Nanobody mutations at the G domain of MnmE

The target was the TrmE-type G domain of MnmE, a tRNA modification GTPase, from Leptospira biflexa serovar Patoc. The site was a mostly helical surface where hydrophobic side chains lay beside a run of acidic ones.

Target sequence: QSTVVLYGEPNTGKSSLMNLLIGKDRSIISDVPGTTRDYIAEELSLDGIPIRLVDTAGIRDTTDNIEQMGIERSKREADSANVKLFLIDTSLPFEKQSFLLKHKDRLFGSLIVANKIDSKHPSWHTESIHDIQEEFQLTISEISCKTKQGIPELLELLKSKLT

Starting nanobody: EVQLVESGGGVVQPGGSLRLSCAASGFTDTTQAVYWYRQAAGIERELIATIWSRGSILYVDSVKGRFTISRDNSENTMYLQMNSLRAEDTGLYYCARPSEDNKRELYWGQGTLVTVSS

Predicted complex (target, then binder):
């Protein structure tokens, strides 16, 4: 069984992407702004490939001991995954992506999912994406969970990395 | 032989400014990414600012708005302008560049010490 982990800052669209990957029957898993769940895992089949889909809590540290334990479990799950999807919110200015520097080692080997391209901030240009790809030596998928742009391509890329 | 040499460190009062320089030699590609790291006592080095090869610039939140990274490709030198310095900015500051063979490996300078003290 292959594990696919979704991680990233809160409100980057992890729950929306998870629902799209699971299908309509899982739409009751809501992505409530400002609410972070410690650990969500679903088992599903992606074109006959059995996968365990994990939605991790935020990657920020916290002083709350209970929340910190959830973050630690999410970090361990992310580090052991067959495929790691790191979501970033392109509707925010590029200069707000400073977490890329903080989590550089964890991002190695991830597929970066640049979400919300339907409302991409003007500070994002072609060279920004190319810089991220070159820096982390990884693939970037540009998507919008809202409009479903880029989702078929992401699914094909996921299948290729799982096979 | 590649070499990175930092300079410009020193002692400064809170609220003060310093400008660090990093002279590079021996690199065939002068447009590679350039990094500034810092290391406080007892803490691992942390990446604080970068210019990536296509010109994207990022800072960690703790220095954003106060530090400015820049480079002069014709002089093969990069800079870190540090304004509004705070006590927590005290540490060794290193410039770094990726290896041309393996971008996960870094060439490092020896570091320059910045002390912010009242």
């Amino acid at each position: 069984q292959s594990t696919v982990v979704l991680y990233g800052e809160p409100n980057t669209g992890k729950s929306s992407l998870m629902n799209l990957l699971i299908g309509k029957d899982r739409s009751i898993i809501s992505d409530v702004p400002g609410t972070t769940r410690d650990y969500i895992a679903e088992e599903l089949s992606l074109d006959g490939i059995p996968i365990r889909l994990v939605d991790t809590a935020g990657i920020r540290d916290t002083t709350d001991n209970i929340e910190q334990m959830g973050i630690e479990r999410s970090k361990r799950e992310a580090d052991s995954a067959n495929v790691k999807l790191f979501l970033i919110d392109t509707s925010l200015p590029f200069e707000k992506q400073s977490f890329l520097l903080k989590h550089k080692d964890r991002l190695f080997g991830s597929l970066i999912v640049a979400n919300k391209i339907d409302s991409k901030h003007p500070s994002w240009h072609t060279e920004s994406i190319h810089d991220i790809q070159e820096e982390f030596q990884l693939t970037i998928s540009e998507i919008s969970c809202k409009t479903k742009q880029g989702i078929p391509e992401l699914l094909e890329l996921l299948k290729s990395k799982l096979t | 032989e590649v070499q990175l040499v930092e300079s410009g460190g020193g002692v400064v009062q809170p609220g003060g400014s310093l400008r660090l320089s990093c002279a590079a030699s021996g690199f065939t590609d002068t447009t590679q990414a350039v990094y500034w790291y810092r290391q406080a006592a007892g803490i691992e080095r942390e990446l604080i600012a970068t210019i990536w090869s296509r010109g994207s610039i990022l800072y960690v939140d703790s220095v954003k708005g106060r530090f400015t990274i820049s480079r002069d490709n014709s002089e093969n030198t990069m800079y870190l302008q540090m304004n509004s310095l705070r006590a927590e900015d005290t540490g060794l500051y290193y410039c770094a560049r990726p290896s041309e063979d393996n971008k996960r490996e870094l060439y490092w300078g020896q570091g320059t010490l910045v002390t912010v003290s009242s």

All structures were computed, and every statement about binding rests on a prediction, not a measurement. Numbering is sequential along each chain and follows no antibody scheme.

At the start, CDR2 made most of the contacts. Its Trp52 and Leu58 together covered target Phe94, Leu100, Leu101, Ile132 and Phe136, while its Arg54 faced target Glu127, Asp131 and Glu134. Each variant was made from and compared with the reference, the best design so far.

1. Tryptophan 52 to leucine, glycine 55 to histidine and leucine 58 to glutamine, all in CDR2, made predicted binding far weaker. No reliable pose emerged. Both Trp52 and Leu58 had rested against target Phe94, so lost hydrophobic contact was a plausible cause.

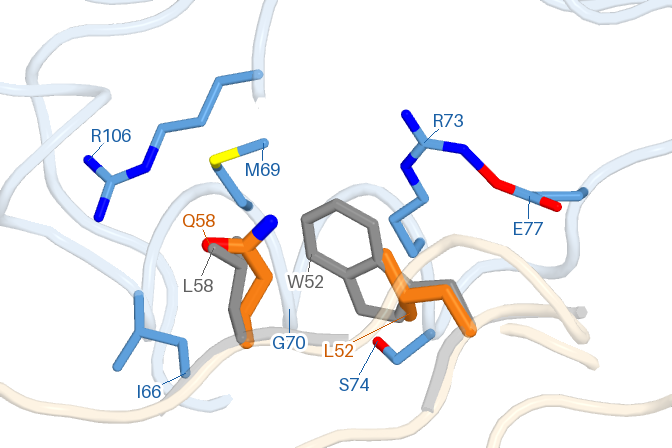
Tryptophan 52 to leucine and leucine 58 to glutamine, with the old binder overlaid on the new pose: old side chains are gray, new ones orange, and target residues, including Met69 and Arg73, blue. Only one of the repeated predictions is pictured each time, with dashes for its possible hydrogen bonds; a bond that most other predictions lack is treated as absent in the text.

2. Arginine 54 to aspartate and glycine 55 to tyrosine in CDR2, with lysine 103 to leucine in CDR3, ranked far worse. Both basic residues had formed salt bridges with target Glu134. The new pose was uncertain, but removing them and adding a carboxylate probably suited this acidic patch poorly.

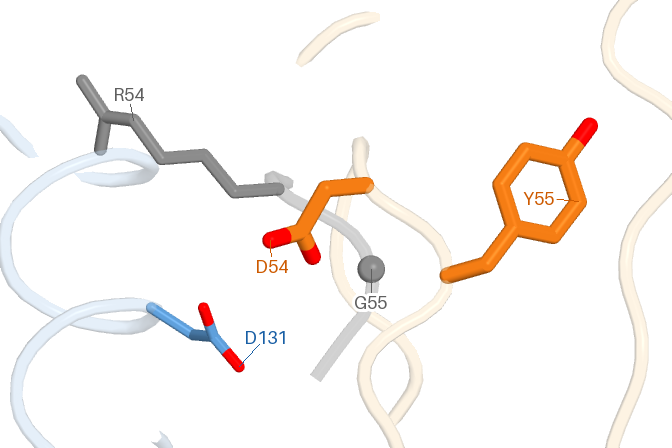
Arginine 54 to aspartate and glycine 55 to tyrosine, overlaid near target Asp131.

3. With tyrosine 35 to lysine in CDR1, arginine 54 to glutamine and leucine 58 to valine, computed binding went down sharply. The nanobody could not be placed with confidence. The old side chains had supplied a hydrogen bond to target Glu135, salt bridges and hydrophobic packing, respectively, and any of these might have mattered.

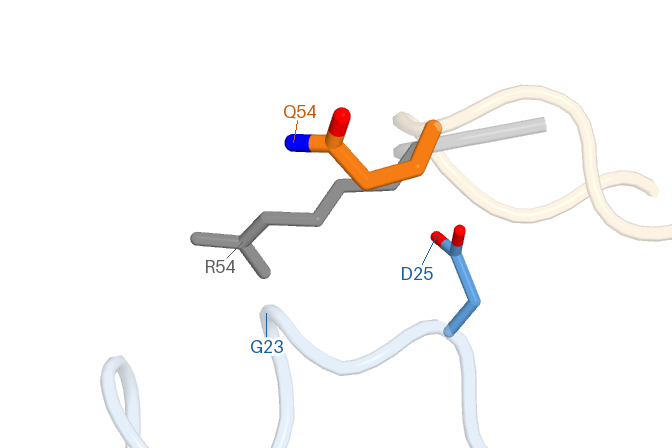
Arginine 54 to glutamine, overlaid near target Gly23 and Asp25.

4. Tryptophan 52 to lysine, arginine 54 to threonine and leucine 58 to tyrosine gave much lower predicted affinity. Lysine seemed a poor substitute for a ring lying against target Ile132 and Phe136, though without a trustworthy pose this remained an inference.

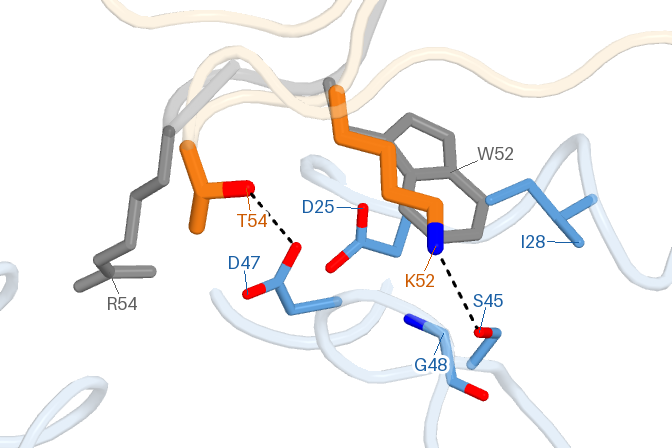
Tryptophan 52 to lysine and arginine 54 to threonine, overlaid near target Asp25, Ile28 and Asp47.

5. Glutamine 32 to glutamate in CDR1, with serine 99 to asparagine and glutamate 105 to leucine in CDR3, left computed binding about the same. None of the original residues had touched the target steadily, which may explain the tolerance. The new Glu32 sat near the like charge of target Glu134 without evident net cost, and the reference stayed unchanged.

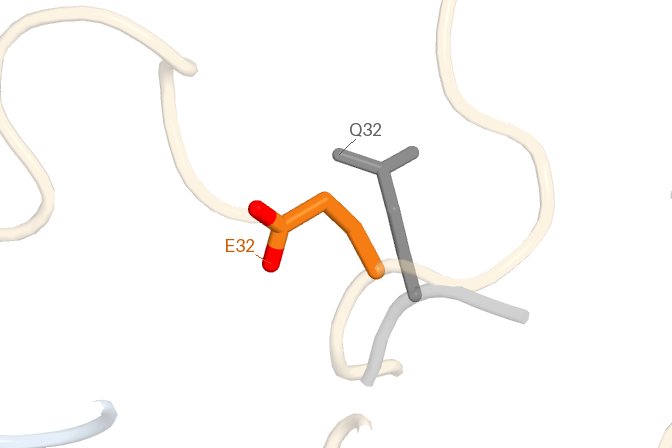
Glutamine 32 to glutamate, with no target residue near enough to draw.

6. Serine 56 to arginine, in CDR2, ranked about level with the reference and was not kept. Serine had touched target Phe94 and hydrogen-bonded to Asp131. Arginine retained the Phe94 contact and formed salt bridges with target Glu95 and Asp131. Losses elsewhere, including the hydrogen bond from binder Trp52 to target Glu135, may have offset these gains.

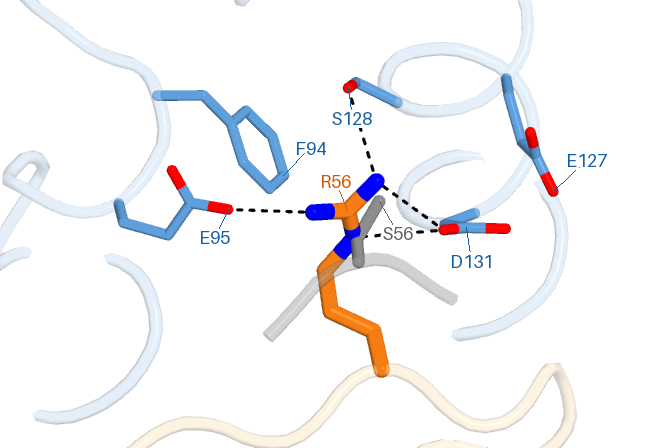
Serine 56 to arginine, among target Phe94, Glu95, Ser128 and Asp131.

7. After tryptophan 52 to asparagine, serine 56 to histidine and leucine 58 to tyrosine, predicted binding was far weaker. All three original residues had met target Phe94. Reshaping them together may have spoiled that fit, and no dependable pose remained.

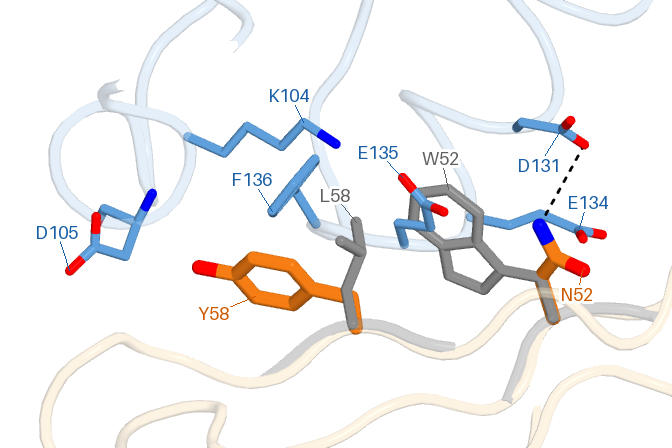
Leucine 58 to tyrosine and tryptophan 52 to asparagine, overlaid near target Lys104, Glu135 and Phe136.

8. Alanine 33 to tyrosine in CDR1, with isoleucine 57 to leucine and leucine 58 to arginine in CDR2, sent computed binding far down. Ala33 and Ile57 had only grazed the target, whereas Leu58 had sat against its hydrophobic patch. Charge at 58 or bulk at 33 could have been responsible, but the pose was too uncertain to tell.

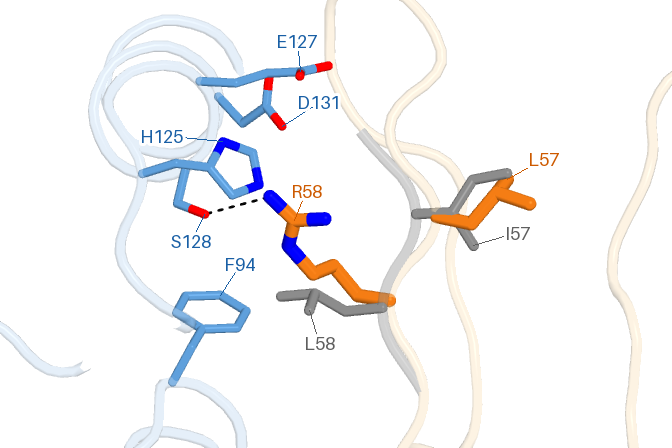
Leucine 58 to arginine and isoleucine 57 to leucine, overlaid near target Phe94, Glu127 and Asp131.

9. Serine 56 to histidine, leucine 58 to arginine and lysine 103 to histidine ranked much worse. No convincing placement was found. The mutations plausibly disturbed hydrogen bonding to target Asp131, packing against Leu101 and the salt bridge to Glu134 all at once.

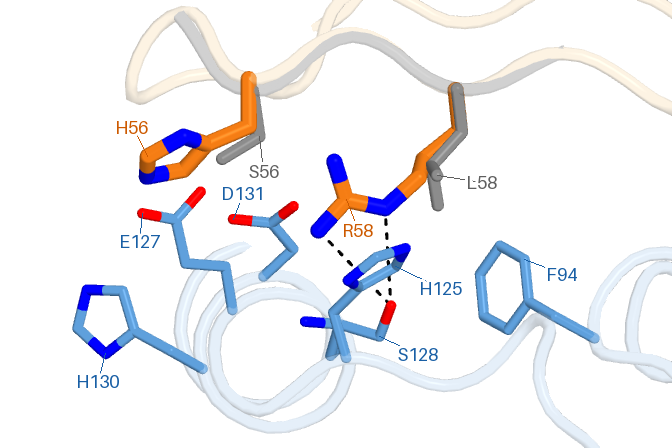
Leucine 58 to arginine and serine 56 to histidine, overlaid near target Phe94, Ser128 and Asp131.

10. Glycine 55 to tyrosine, alone, left predicted affinity essentially unchanged and was not carried forward. A backbone hydrogen bond to target Asp131 gave way to ring contacts with target His125 and Glu127. This tolerance suggested that variant 2 had suffered mainly from its charge changes.

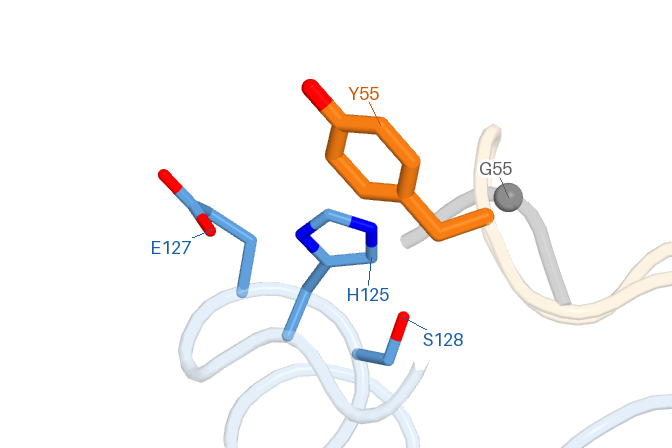
Glycine 55 to tyrosine, overlaid near target His125, Glu127 and Ser128.

11. Tyrosine 35 to lysine, arginine 54 to tyrosine and leucine 58 to tyrosine made predicted binding much weaker. Tyrosine could not reproduce the salt bridges from Arg54 to target Glu127 and Glu134. As in variant 3, which changed the same positions, the pose was unreliable and the causes could not be separated.

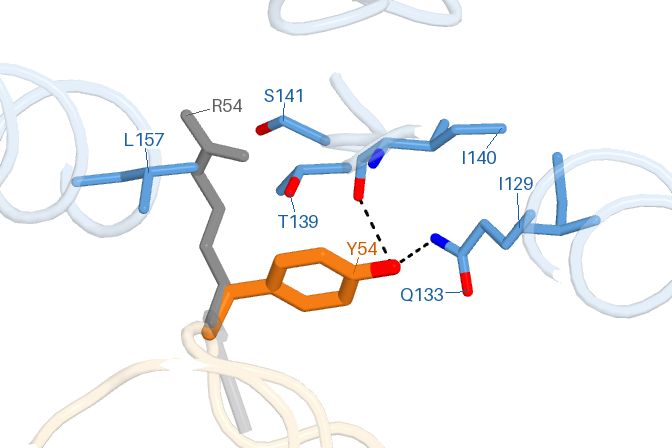
Arginine 54 to tyrosine, overlaid near target Ile129, Gln133 and Ile140.

12. With leucine 58 to isoleucine, computed binding went up, and this variant became the reference. Isoleucine kept contact with target Phe94, Glu95 and Leu101 and exchanged Leu100 for Gln97. Binder framework residues Leu47 and Lys64 also reached target Lys104 and Lys96, respectively. A differently branched side chain of the same size perhaps seated the nanobody better.

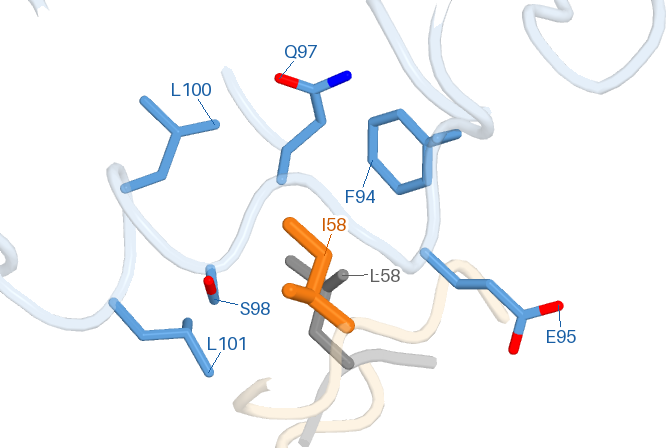
Leucine 58 to isoleucine, among target Phe94, Gln97, Leu100 and Leu101.

13. Tryptophan 52 to phenylalanine, isoleucine 58 back to leucine and arginine 104 to glutamate in CDR3 gave higher predicted affinity, and all were carried forward. The smaller ring kept target Asp131, Glu135 and Phe136 but gave up Phe94 and Ile132, while binder positions 58 and 104 kept their partners. Phenylalanine may have let CDR1 settle closer, since Ala33 and Tyr35 now lay against target Glu135, but its effect was not isolated.

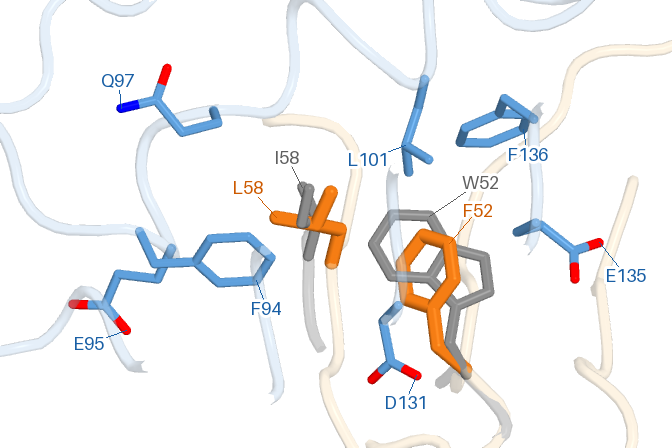
Isoleucine 58 to leucine and tryptophan 52 to phenylalanine, with target Phe94, Leu101, Glu135 and Phe136.

14. Alanine 33 to histidine, glycine 55 to tyrosine and lysine 103 to phenylalanine ranked far worse. The pose became uncertain. Ala33 had nestled against target Glu135 and Lys103 had paired with its charge, so crowding or a lost salt bridge seemed likelier causes than the previously tolerated Tyr55.

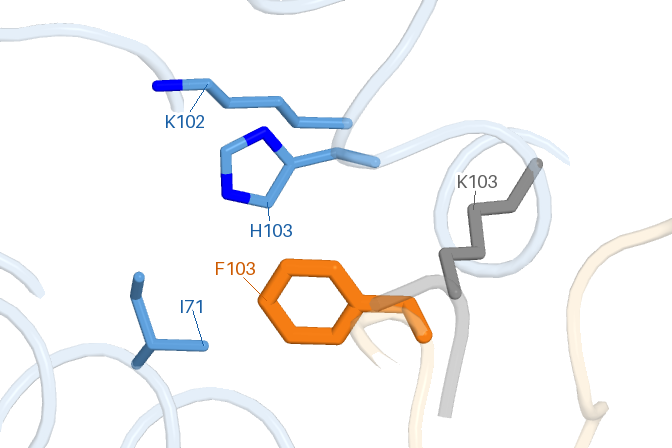
Lysine 103 to phenylalanine, overlaid near target Ile71, Lys102 and His103.

15. Serine 53 to arginine in CDR2, leucine 58 to isoleucine and glutamate 104 back to arginine made predicted binding slightly stronger, giving a new reference. Position 53 traded a hydrogen bond to target Asp131 for a salt bridge with Glu134. Ile58 held target Phe94, Gln97 and Leu101 but lost Glu95, and position 104 stayed against target Phe108. Either the added positive charge or the isoleucine could have supplied the small gain.

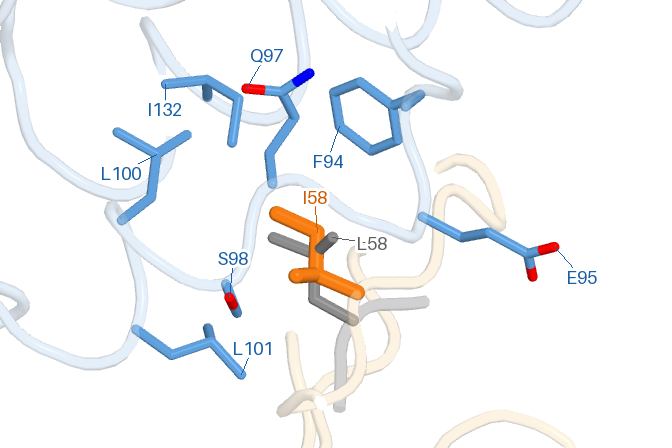
Leucine 58 to isoleucine, with target Phe94, Gln97, Leu101 and Ile132.

16. With arginine 54 to tyrosine, plus proline 98 to tyrosine and lysine 103 to tyrosine in CDR3, computed binding went down. Where proline had made little contact, Tyr98 hydrogen-bonded to target Lys104 and Asp105 and touched Phe108. Tyr54 preserved the arginine's packing but not its salt bridges to target Asp131 and Glu134, and Tyr103 lost the bridge to Glu135. The missing charge pairs apparently outweighed the new contacts.

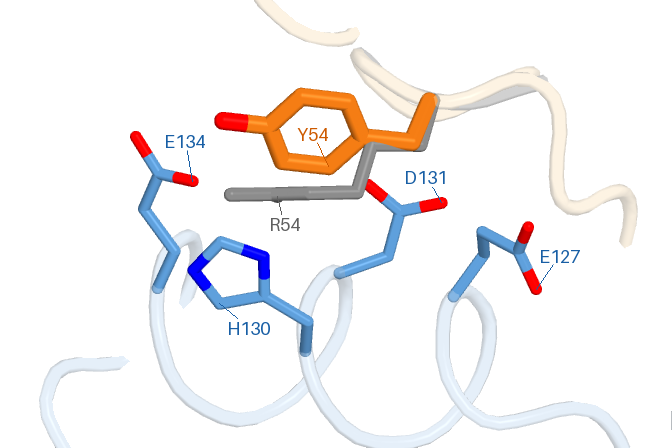
Arginine 54 to tyrosine, beside target Glu127, His130, Asp131 and Glu134.

The best design was variant 15, which ranked far better than the start. It carried tryptophan 52 to phenylalanine, serine 53 to arginine and leucine 58 to isoleucine, and its interface was predicted with confidence.

Final nanobody: EVQLVESGGGVVQPGGSLRLSCAASGFTDTTQAVYWYRQAAGIERELIATIFRRGSIIYVDSVKGRFTISRDNSENTMYLQMNSLRAEDTGLYYCARPSEDNKRELYWGQGTLVTVSS

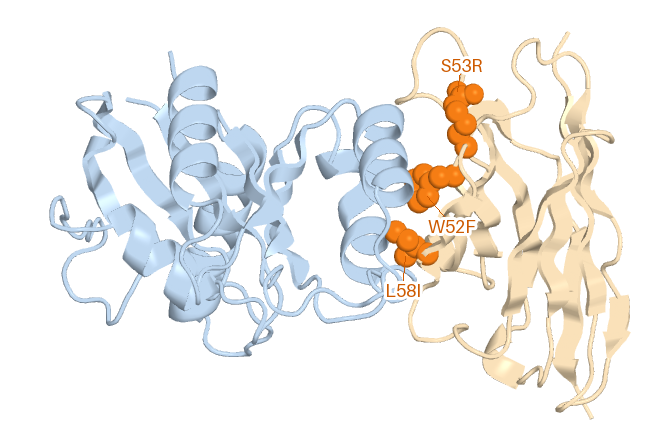
The final complex, with the target pale blue, the binder pale orange and side chains that differ from the start as orange spheres.

The predictions favored a binder whose CDR2 matched both halves of the site. For the hydrophobic half, that meant an aromatic residue at 52, phenylalanine in the best design, against target Ile132 and Phe136, and an aliphatic one at 58, preferably isoleucine, against target Phe94 and Leu101. For the acidic half, it meant basic residues at 54 and 103, and perhaps 53, facing target Asp131, Glu134 and Glu135. Binder Ala33 and Tyr35 completed the fit around target Glu135.

Extra contacts from binder positions 55 and 56 brought no predicted gain by themselves. The combinations to avoid removed positive charge at 54 or 103, took the ring from 52, enlarged 33, or put polar, charged or aromatic residues at 58. These changes always came with others, so their individual costs remained uncertain.